Substitutions in a minibinder against a Bacteroidota tetracyclin repressor-like C-terminal domain-containing protein

Target sequence: MAAAPKKTSKKVEDIRTMIVEKYQENLLLEGKNPASVFAFCKDLEISEADFYAHFNDFGQVAAAFWMELFHKNISALEGSAEWEDFRTREKLLSFYFSFFEQLKSNRSYVLLVLDSKMFNLKKGSSDLSELKAAFKKWLNQILIEGRSREEIAGRSKFNDIYDDLFWYQFLFLMDFWRKDKSLGFESTDEAIEKSVNFSFDLIEKNAIDSAFDFGKFIFQNR

Starting binder: DAEERFERDMDRFERLIRIFARNRDEDRIDDETFRELREILAFVDDDDDDDEEIIERLRNSDNVRDVLEELLVKFMKQFFKLYLELRRERERER

Computed backbone of the complex, before any changes:
Amino acid sequence: MAAAPKKTSKKVEDIRTMIVEKYQENLLLEGKNPASVFAFCKDLEISEADFYAHFNDFGQVAAAFWMELFHKNISALEGSAEWEDFRTREKLLSFYFSFFEQLKSNRSYVLLVLDSKMFNLKKGSSDLSELKAAFKKWLNQILIEGRSREEIAGRSKFNDIYDDLFWYQFLFLMDFWRKDKSLGFESTDEAIEKSVNFSFDLIEKNAIDSAFDFGKFIFQNR
Amino acid sequence: DAEERFERDMDRFERLIRIFARNRDEDRIDDETFRELREILAFVDDDDDDDEEIIERLRNSDNVRDVLEELLVKFMKQFFKLYLELRRERERER
């Protein structure tokens, strides 16, 4: 009896992935959440216990898409040979370019999710709250590293005042990408470069030229 | 109406950037600059209750640059928020 329990984590990952993928398909085909967890599990031929082992509700399933995309993106970037040679600005640029490149393969789903309530800034978006927290934590870490390397200014209130700024920048870029009709999303690439230069030139000292350039770009693309 | 708000806030943002550039190495701001900052802040439509606290800190601060930078970051955040609102309004008109 060769009783080595070996693929338990893989089977759990397979079920979790099945749930996320089936949820995305259901949302794309029906335009709304499944009627119930029971109905969803019956269609997927899993138990409710299997679902609740991974998620408490469909909101957590929706959030898992963003969190998996974020962590996969970060893991790939931080594992690359070039990562330790990037300055702080380049680290954020690389994150945005890589993140939006990965969004392309999921465009129909992302457009559906972002279309409705995602940009209600006063109420926030519950589907993005985990992404927001993870992004702000990661960004804070690279800003602290950048300050210790003297790549950005070491001002007294630095981390406290920038965390929401960069989250709104990320929301801006997601909305820009959502509406981008240019070939190959070249306008989004430009928006990434200009918005990052805008924010980092404030951090580094030369705010005036970058702010005018970014403001003109946004006005032209309003 | 949203485009008019956006253009006004672009003008305010330009004025704030010029104030920041003029005063980045100063220990204090003069009365004219203080009045200009109050005009800029009086037209900001945001939920932040500490705008008046920031203005009072400018009046009494040993570190004017840090306080001005805080205002500039606040306006950069407002700029992104207004852009998102403008895009949402255009979607609703369809």
């Amino acid at each position: 009896m060769a009783a080595a329990p070996k693929k338990t984590s893989k089977k759990v990952e397979d079920i979790r992935t099945m749930i996320v993928e089936k949820y995305q398909e259901n949302l794309l085909l029906e335009g709304k959440n499944p009627a119930s967890v029971f109905a969803f599990c019956k269609d997927l031929e899993i138990s409710e216990a299997d679902f609740y082992a991974h998620f408490n509700d469909f909101g957590q399933v929706a959030a898992a898409f963003w969190m998996e995309l974020f962590h996969k993106n970060i893991s790939a970037l931080e594992g690359s040979a070039e990562w330790e040679d990037f300055r702080t600005r380049e680290k954020l640029l690389s994150f945005y370019f890589s993140f939006f490149e990965q969004l392309k393969s999921n465009r129909s789903y992302v457009l559906l999710v972002l279309d409705s309530k995602m940009f209600n800034l006063k109420k926030g978006s519950s589907d993005l709250s985990e992404l927001k927290a993870a992004f702000k934590k990661w960004l804070n870490q690279i800003l602290i590293e950048g300050r210790s390397r003297e790549e950005i200014a070491g001002r007294s209130k630095f981390n406290d005042i920038y965390d929401d700024l960069f989250w709104y920048q990320f929301l801006f870029l997601m909305d820009f990408w959502r509406k981008d009709k240019s070939l190959g999303f070249e306008s989004t690439d430009e928006a990434i470069e200009k918005s990052v230069n805008f924010s980092f030139d404030l951090i580094e000292k030369n705010a005036i030229d970058s702010a005018f350039d970014f403001g003109k770009f946004i006005f032209q693309n309003r | 109406d949203a485009e008019e708000r956006f253009e006004r806030d672009m003008d305010r943002f330009e004025r704030l950037i010029r104030i920041f550039a003029r005063n980045r190495d100063e220990d204090r701001i003069d009365d004219e600059t203080f009045r200009e900052l109050r005009e800029i802040l009086a037209f900001v439509d945001d939920d932040d209750d500490d705008d008046e606290e920031i203005i009072e800190r400018l009046r009494n601060s040993d570190n004017v640059r840090d306080v001005l930078e805080e205002l500039l970051v606040k306006f950069m955040k407002q700029f992104f928020k207004l852009y998102l609102e403008l895009r949402r309004e255009r979607e609703r008109e369809r």

All structures here were predicted, and every verdict on binding came from computed assessment of those interfaces, not from measurement.

Step 1. The starting binder, as the current lead, received p.Glu14Phe, p.Val73Lys and p.Lys81Phe. Glu14 had touched target Phe212, Val73 target Ile161, Tyr162 and Leu165, and Lys81 target Leu121 and Tyr168. The variant ranked worse and could not be placed reliably. Burying a charge at position 73 was a plausible cause, though untested alone.

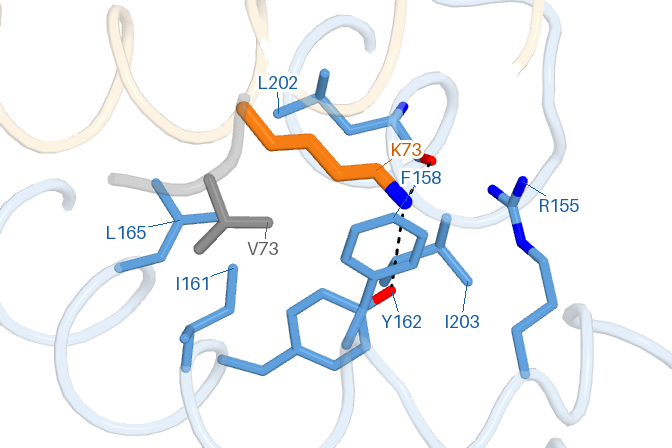
Binder p.Val73Lys near target Ile161, Tyr162 and Leu165, with the old side chain gray, the new one orange and target residues blue. In every panel, a dashed line is a polar contact in that particular model; the description keeps to bonds found in a majority of the models.

Step 2. Next came p.Arg24Trp and p.Arg90Phe, replacing arginines that hydrogen-bonded to the backbone of target Lys205 and Arg222, respectively. The pair was predicted to be damaging. No dependable binding mode emerged, perhaps because the aromatics could not reproduce those bonds.

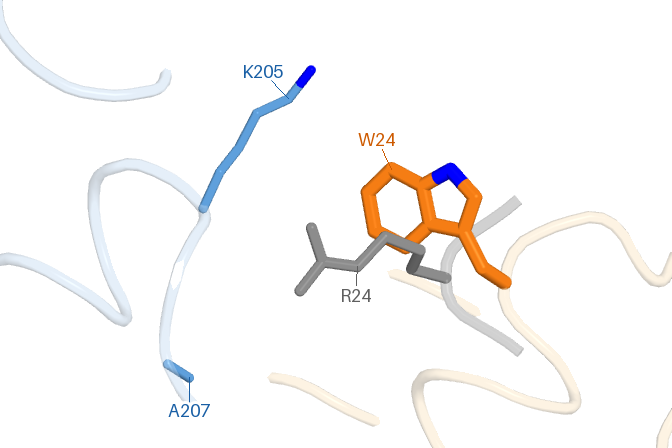
Binder p.Arg24Trp, laid onto the earlier design's pose, beside target Lys205 and Ala207.

Step 3. This step combined p.Glu7Asp, p.Leu84Met and p.Arg90Gln. Glu7 had grazed target Phe219, Leu84 lay against target Leu121, Leu171, Phe172 and Asp175, and Arg90 bonded to target Arg222. The ranking was essentially unchanged, and the current lead stayed. Met84 kept leucine's partners, while Asp7 and Gln90 made only faint contact. Losing the Arg90 bond may have been offset by removing its repulsion with target Arg222.

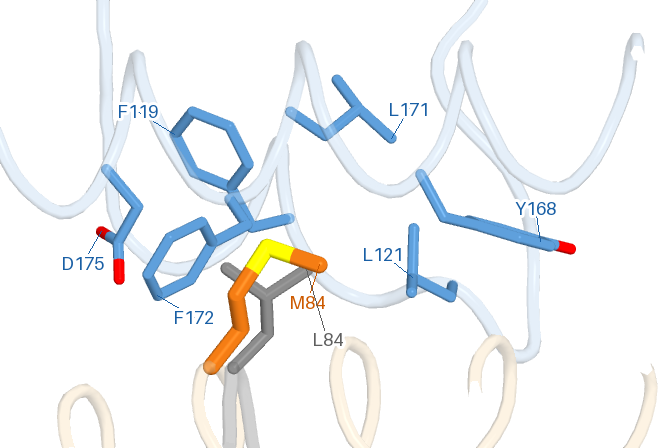
Binder p.Leu84Met among target Leu121, Leu171, Phe172 and Asp175.

Step 4. The substitutions were p.Asp66Pro, p.Glu69Gln and p.Met76Leu. Asp66 had brushed target Arg155 and Ser156, Glu69 hydrogen-bonded to target Tyr162, and Met76 nestled among target Leu165, Phe198, Ser199 and Leu202. The set was predicted to be tolerated, without displacing the current lead. Pro66 stayed peripheral, Gln69 bonded to target Arg155 and the Leu202 backbone, and Leu76 retained the hydrophobic partners, suggesting an even trade.

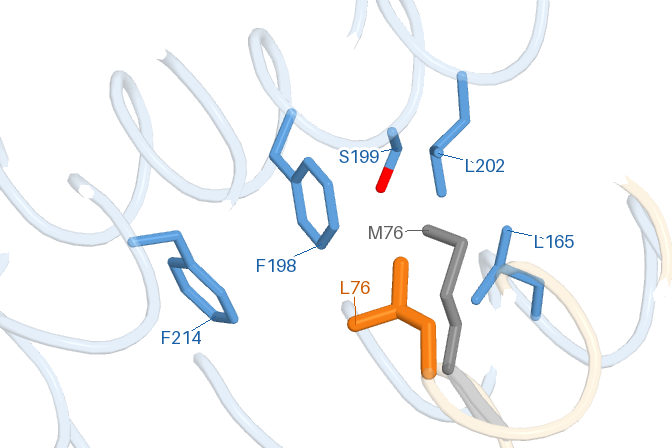
Binder p.Met76Leu among target Leu165, Phe198, Ser199 and Leu202.

Step 5. On its own, p.Lys81Val replaced the lysine resting against target Leu121 and Tyr168. It ranked better and became the current lead. Val81 kept both partners, and neighbouring binder Lys77 gained contact with target Leu165. A compact, uncharged side chain probably suited this nonpolar patch better than a long, charged one.

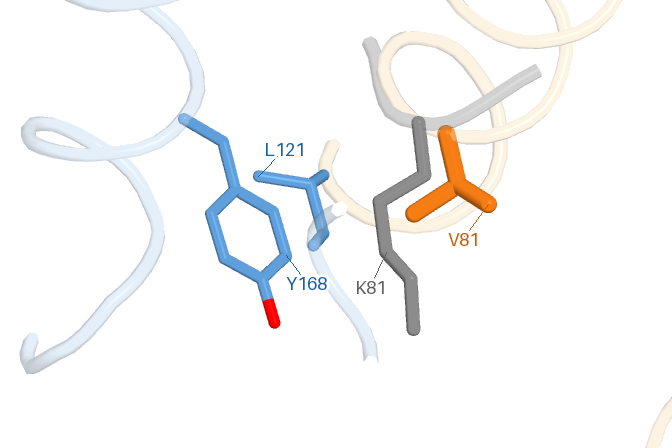
Binder p.Lys81Val beside target Leu121 and Tyr168.

Step 6. Here p.Phe13Thr, p.Phe80Ile and p.Arg87Asp went in together. Phe13 had contacted target Phe198, Phe80 sat among target Leu165, Tyr168, Gln169, Phe172 and Phe214, and Arg87 formed a salt bridge with target Asp175. The prediction was severely damaging, with no credible arrangement of the complex. Removing aromatic bulk and putting an acid near target Asp175 could each have contributed.

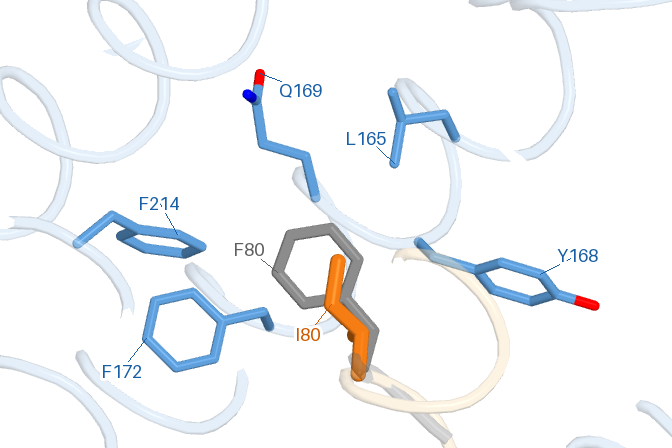
Binder p.Phe80Ile amid target Leu165, Tyr168, Gln169, Phe172 and Phe214.

Step 7. A lone p.Tyr83Trp enlarged the ring lying against target Phe172 and Ile218. It was predicted to be tolerated, ranking level with the current lead, which was retained. Trp83 additionally reached target Phe176, Asn221 and Arg222, but binder Glu69 and Val73 lost contact with target Tyr162 and Leu165, respectively. Those shifts may have cancelled out.

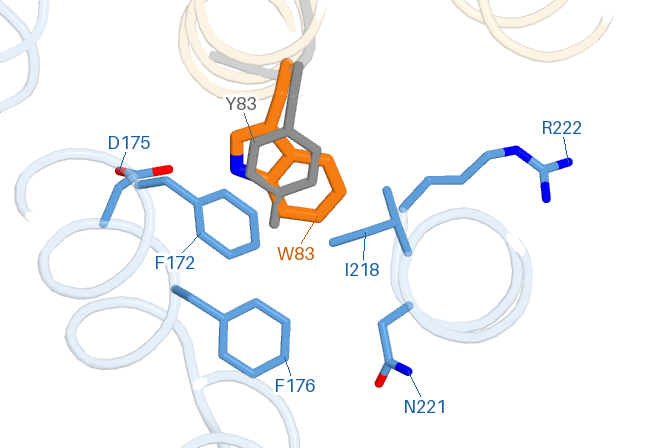
Binder p.Tyr83Trp near target Phe172, Phe176, Ile218, Asn221 and Arg222.

Step 8. The substitution p.Asp66Trp altered a helix 4 residue that only skimmed target Arg155. The design ranked worse, and its placement became uncertain. So faint an original contact hardly explained this. Since a variant containing Pro66 had been tolerated, tryptophan's bulk seemed a likelier cause than the lost charge.

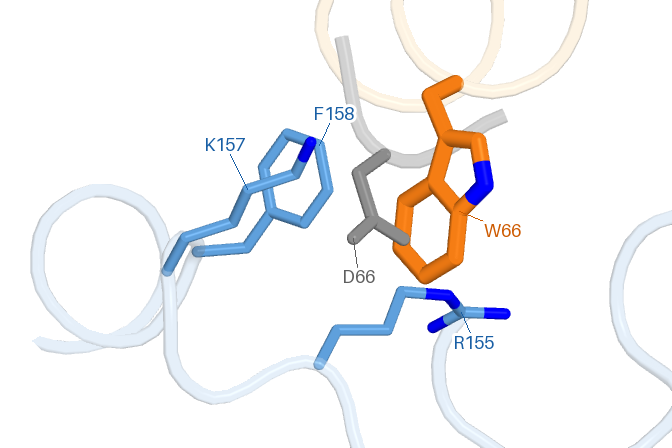
Binder p.Asp66Trp near target Arg155, Lys157 and Phe158.

Step 9. This variant carried p.Phe20Arg, p.Val73Ile and p.Lys74Tyr. Phe20 had leaned on target Leu202, Val73 met target Ile161, Tyr162 and Leu165, and Lys74 had no consistent partner. The combination was predicted to be advantageous and took over as the current lead. Arg20 hydrogen-bonded to the target Leu202 backbone, Ile73 extended to target Phe158, and Tyr74 remained unengaged. The new bond and fuller hydrophobic packing were both plausible contributors.

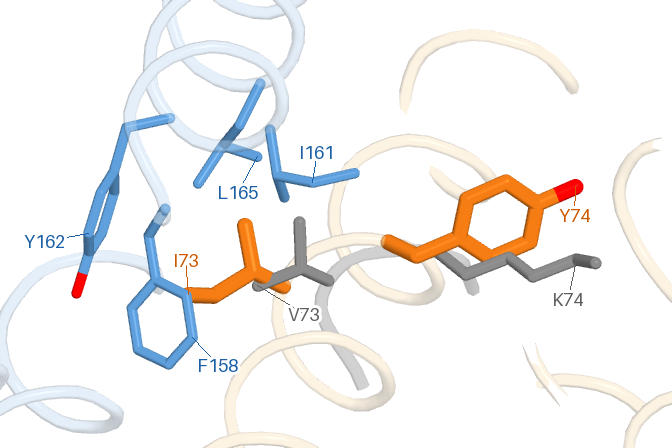
Binder p.Val73Ile and p.Lys74Tyr with target Phe158, Ile161, Tyr162 and Leu165.

Step 10. Now p.Phe43Arg was paired with p.Met76Leu. Phe43, in helix 2, had no lasting target contact, while Met76 touched target Leu165, Phe198, Ser199 and Leu202. The pair ranked better and was carried forward. Leu76 kept those partners and Arg43 found none, so local contacts did not explain the gain. A small repositioning may have helped: in helix 3, binder Ile54 now met target Ile161, and binder Arg57 formed a salt bridge with target Asp160.

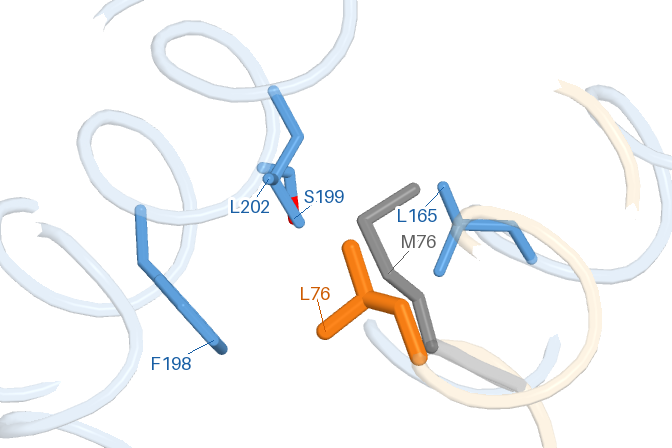
Binder p.Met76Leu with target Leu165, Phe198, Ser199 and Leu202.

Step 11. The current lead next received p.Glu69Gln and p.Tyr83Trp. Glu69 by then only grazed target Leu202, and Tyr83 lay against target Phe172, Ile218 and Arg222. This variant ranked far worse, lacking any trustworthy docked position. The contacts gave no clear reason. Both substitutions had appeared in tolerated variants, so their pairing or the changed background presumably mattered.

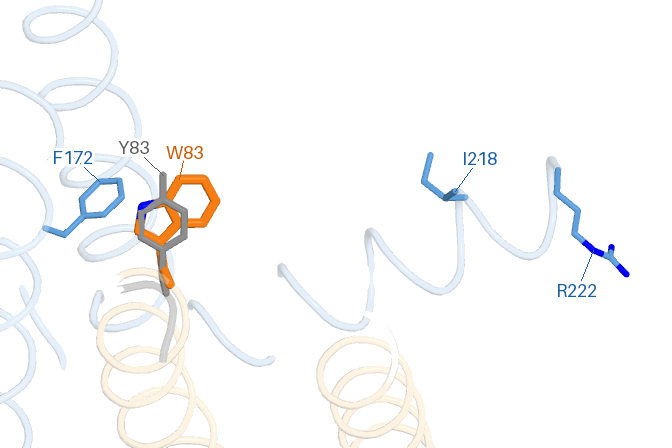
Binder p.Tyr83Trp beside target Phe172, Ile218 and Arg222.

Step 12. Consecutive helix 4 residues changed through p.Leu84Phe, p.Glu85Tyr and p.Leu86Ile. Leu84 had been surrounded by target Phe119, Leu121, Leu171, Phe172 and Asp175, Glu85 brushed target Leu121, and Leu86 touched target Arg222. Together they were predicted to be strongly damaging. Phe84 kept the same neighbours, but Tyr85 and Ile86 held no stable contact. The rigid ring may have fitted poorly, or isoleucine's lower helix propensity may have hurt.

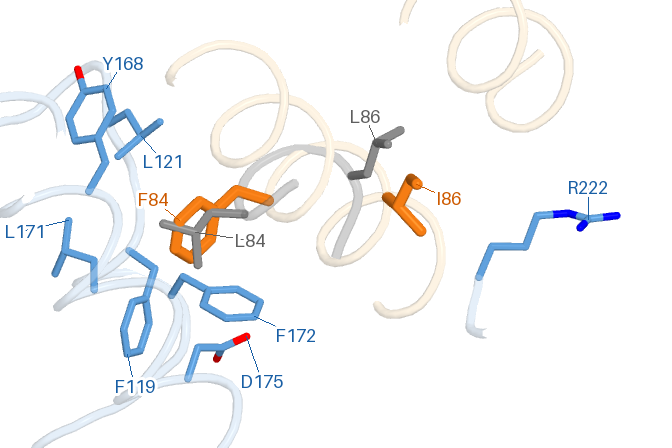
Binder p.Leu84Phe and p.Leu86Ile with target Phe119, Leu121, Leu171, Phe172, Asp175 and Arg222.

Step 13. This step introduced p.Tyr74Arg, p.Leu76Val and p.Glu91Asp. Tyr74 had skimmed target Ile161, Leu76 sat among target Leu165, Phe198, Ser199 and Leu202, and Glu91 formed salt bridges with target Arg178 and Lys179. The result ranked far worse. Arg74 stayed marginal and Asp91 kept the bridges, but Val76 no longer reached target Ser199, and the helix 3 contacts from step 10 disappeared. Valine may have underfilled a site that accepted methionine and leucine, though it was not tested alone.

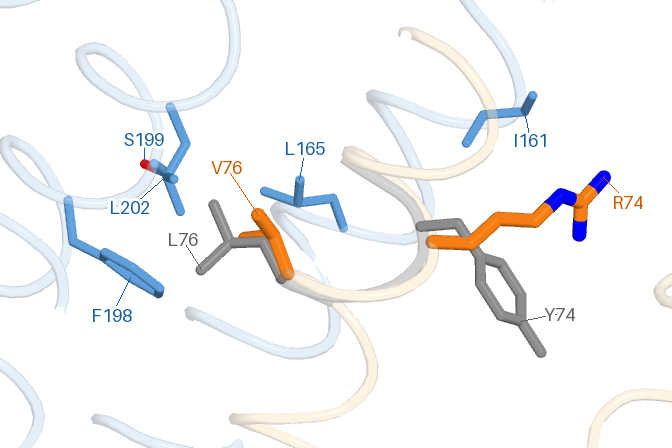
Binder p.Leu76Val and p.Tyr74Arg with target Ile161, Leu165, Phe198, Ser199 and Leu202.

Step 14. The next set was p.Arg20Val, p.Ile54Asn and p.Leu84Met. Arg20 had bonded to the target Leu202 backbone, Ile54 touched target Ile161, and Leu84 occupied the patch around target Leu171 and Phe172. It was predicted to be highly damaging, and no convincing complex was modelled. Met84 had been tolerated in step 3, so suspicion fell more on the lost hydrogen bond and the polar residue at position 54.

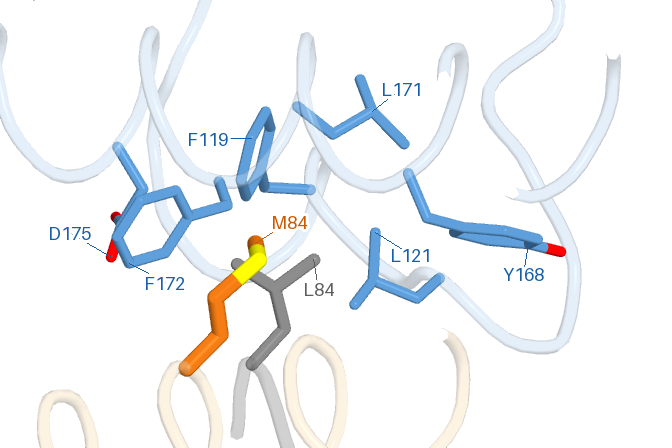
Binder p.Leu84Met with target Phe119, Leu121, Leu171, Phe172 and Asp175.

Step 15. This variant joined p.Ile54Met, p.Tyr83Trp and p.Glu91Asp. Ile54 had met target Ile161, Tyr83 target Phe172, Ile218 and Arg222, and Glu91 was paired with target Arg178 and Lys179. It ranked better and became the current lead. Met54 also reached target Phe158, Trp83 kept tyrosine's partners, and Asp91 preserved the salt bridges while touching target Ser116. Methionine's reach may have helped, but nothing isolated it. Trp83 and Asp91 had each appeared in much poorer variants, so neither guaranteed a gain.

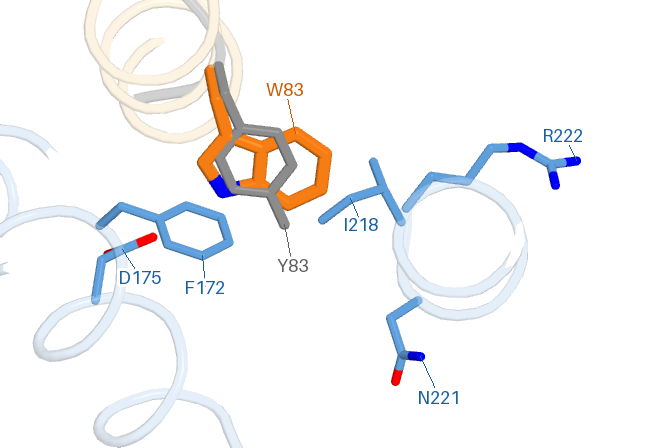
Binder p.Tyr83Trp with target Phe172, Asp175, Ile218, Asn221 and Arg222.

The step 15 design was the best overall. It combined the substitutions from steps 5, 9, 10 and 15, ranked far better than the start and had a confidently predicted interface.

Final binder: DAEERFERDMDRFERLIRIRARNRDEDRIDDETFRELREILARVDDDDDDDEEMIERLRNSDNVRDVLEELLIYFLKQFFVLWLELRRERDRER

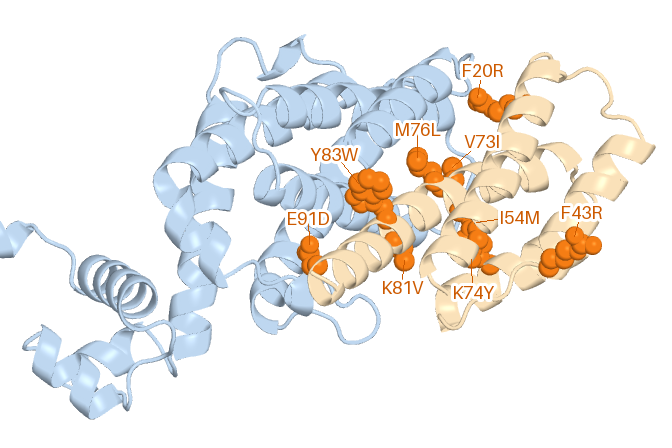
The whole final complex, with the target pale blue, the binder pale orange and side chains that differ from the start as orange spheres.

For this target, the predictions favored a largely hydrophobic face on binder helix 4. It had isoleucine at 73 against target Ile161 and Tyr162, leucine at 76 against target Leu165, Phe198 and Leu202, and a compact valine at 81 against target Leu121 and Tyr168. Aromatics at 79, 80 and 83 gathered around target Phe172, with leucine or methionine at 84. Binder Phe13, Ile17 and Met54 extended the nonpolar contact to target Phe198, Ile208 and Phe158.

At the edges, the favored designs had Arg20 bonding to the target backbone at Leu202, Arg87 paired with target Asp175, and an acid at 91 facing target Arg178 and Lys179.

The predictions argued against tryptophan at binder position 66. More tentatively, because these changes came in groups, they disfavored charge at 73, smaller side chains at 13, 76 or 80, phenylalanine at 84, a polar residue at 54, an acid at 87, and hydrophobic replacements for Arg20 or Arg24.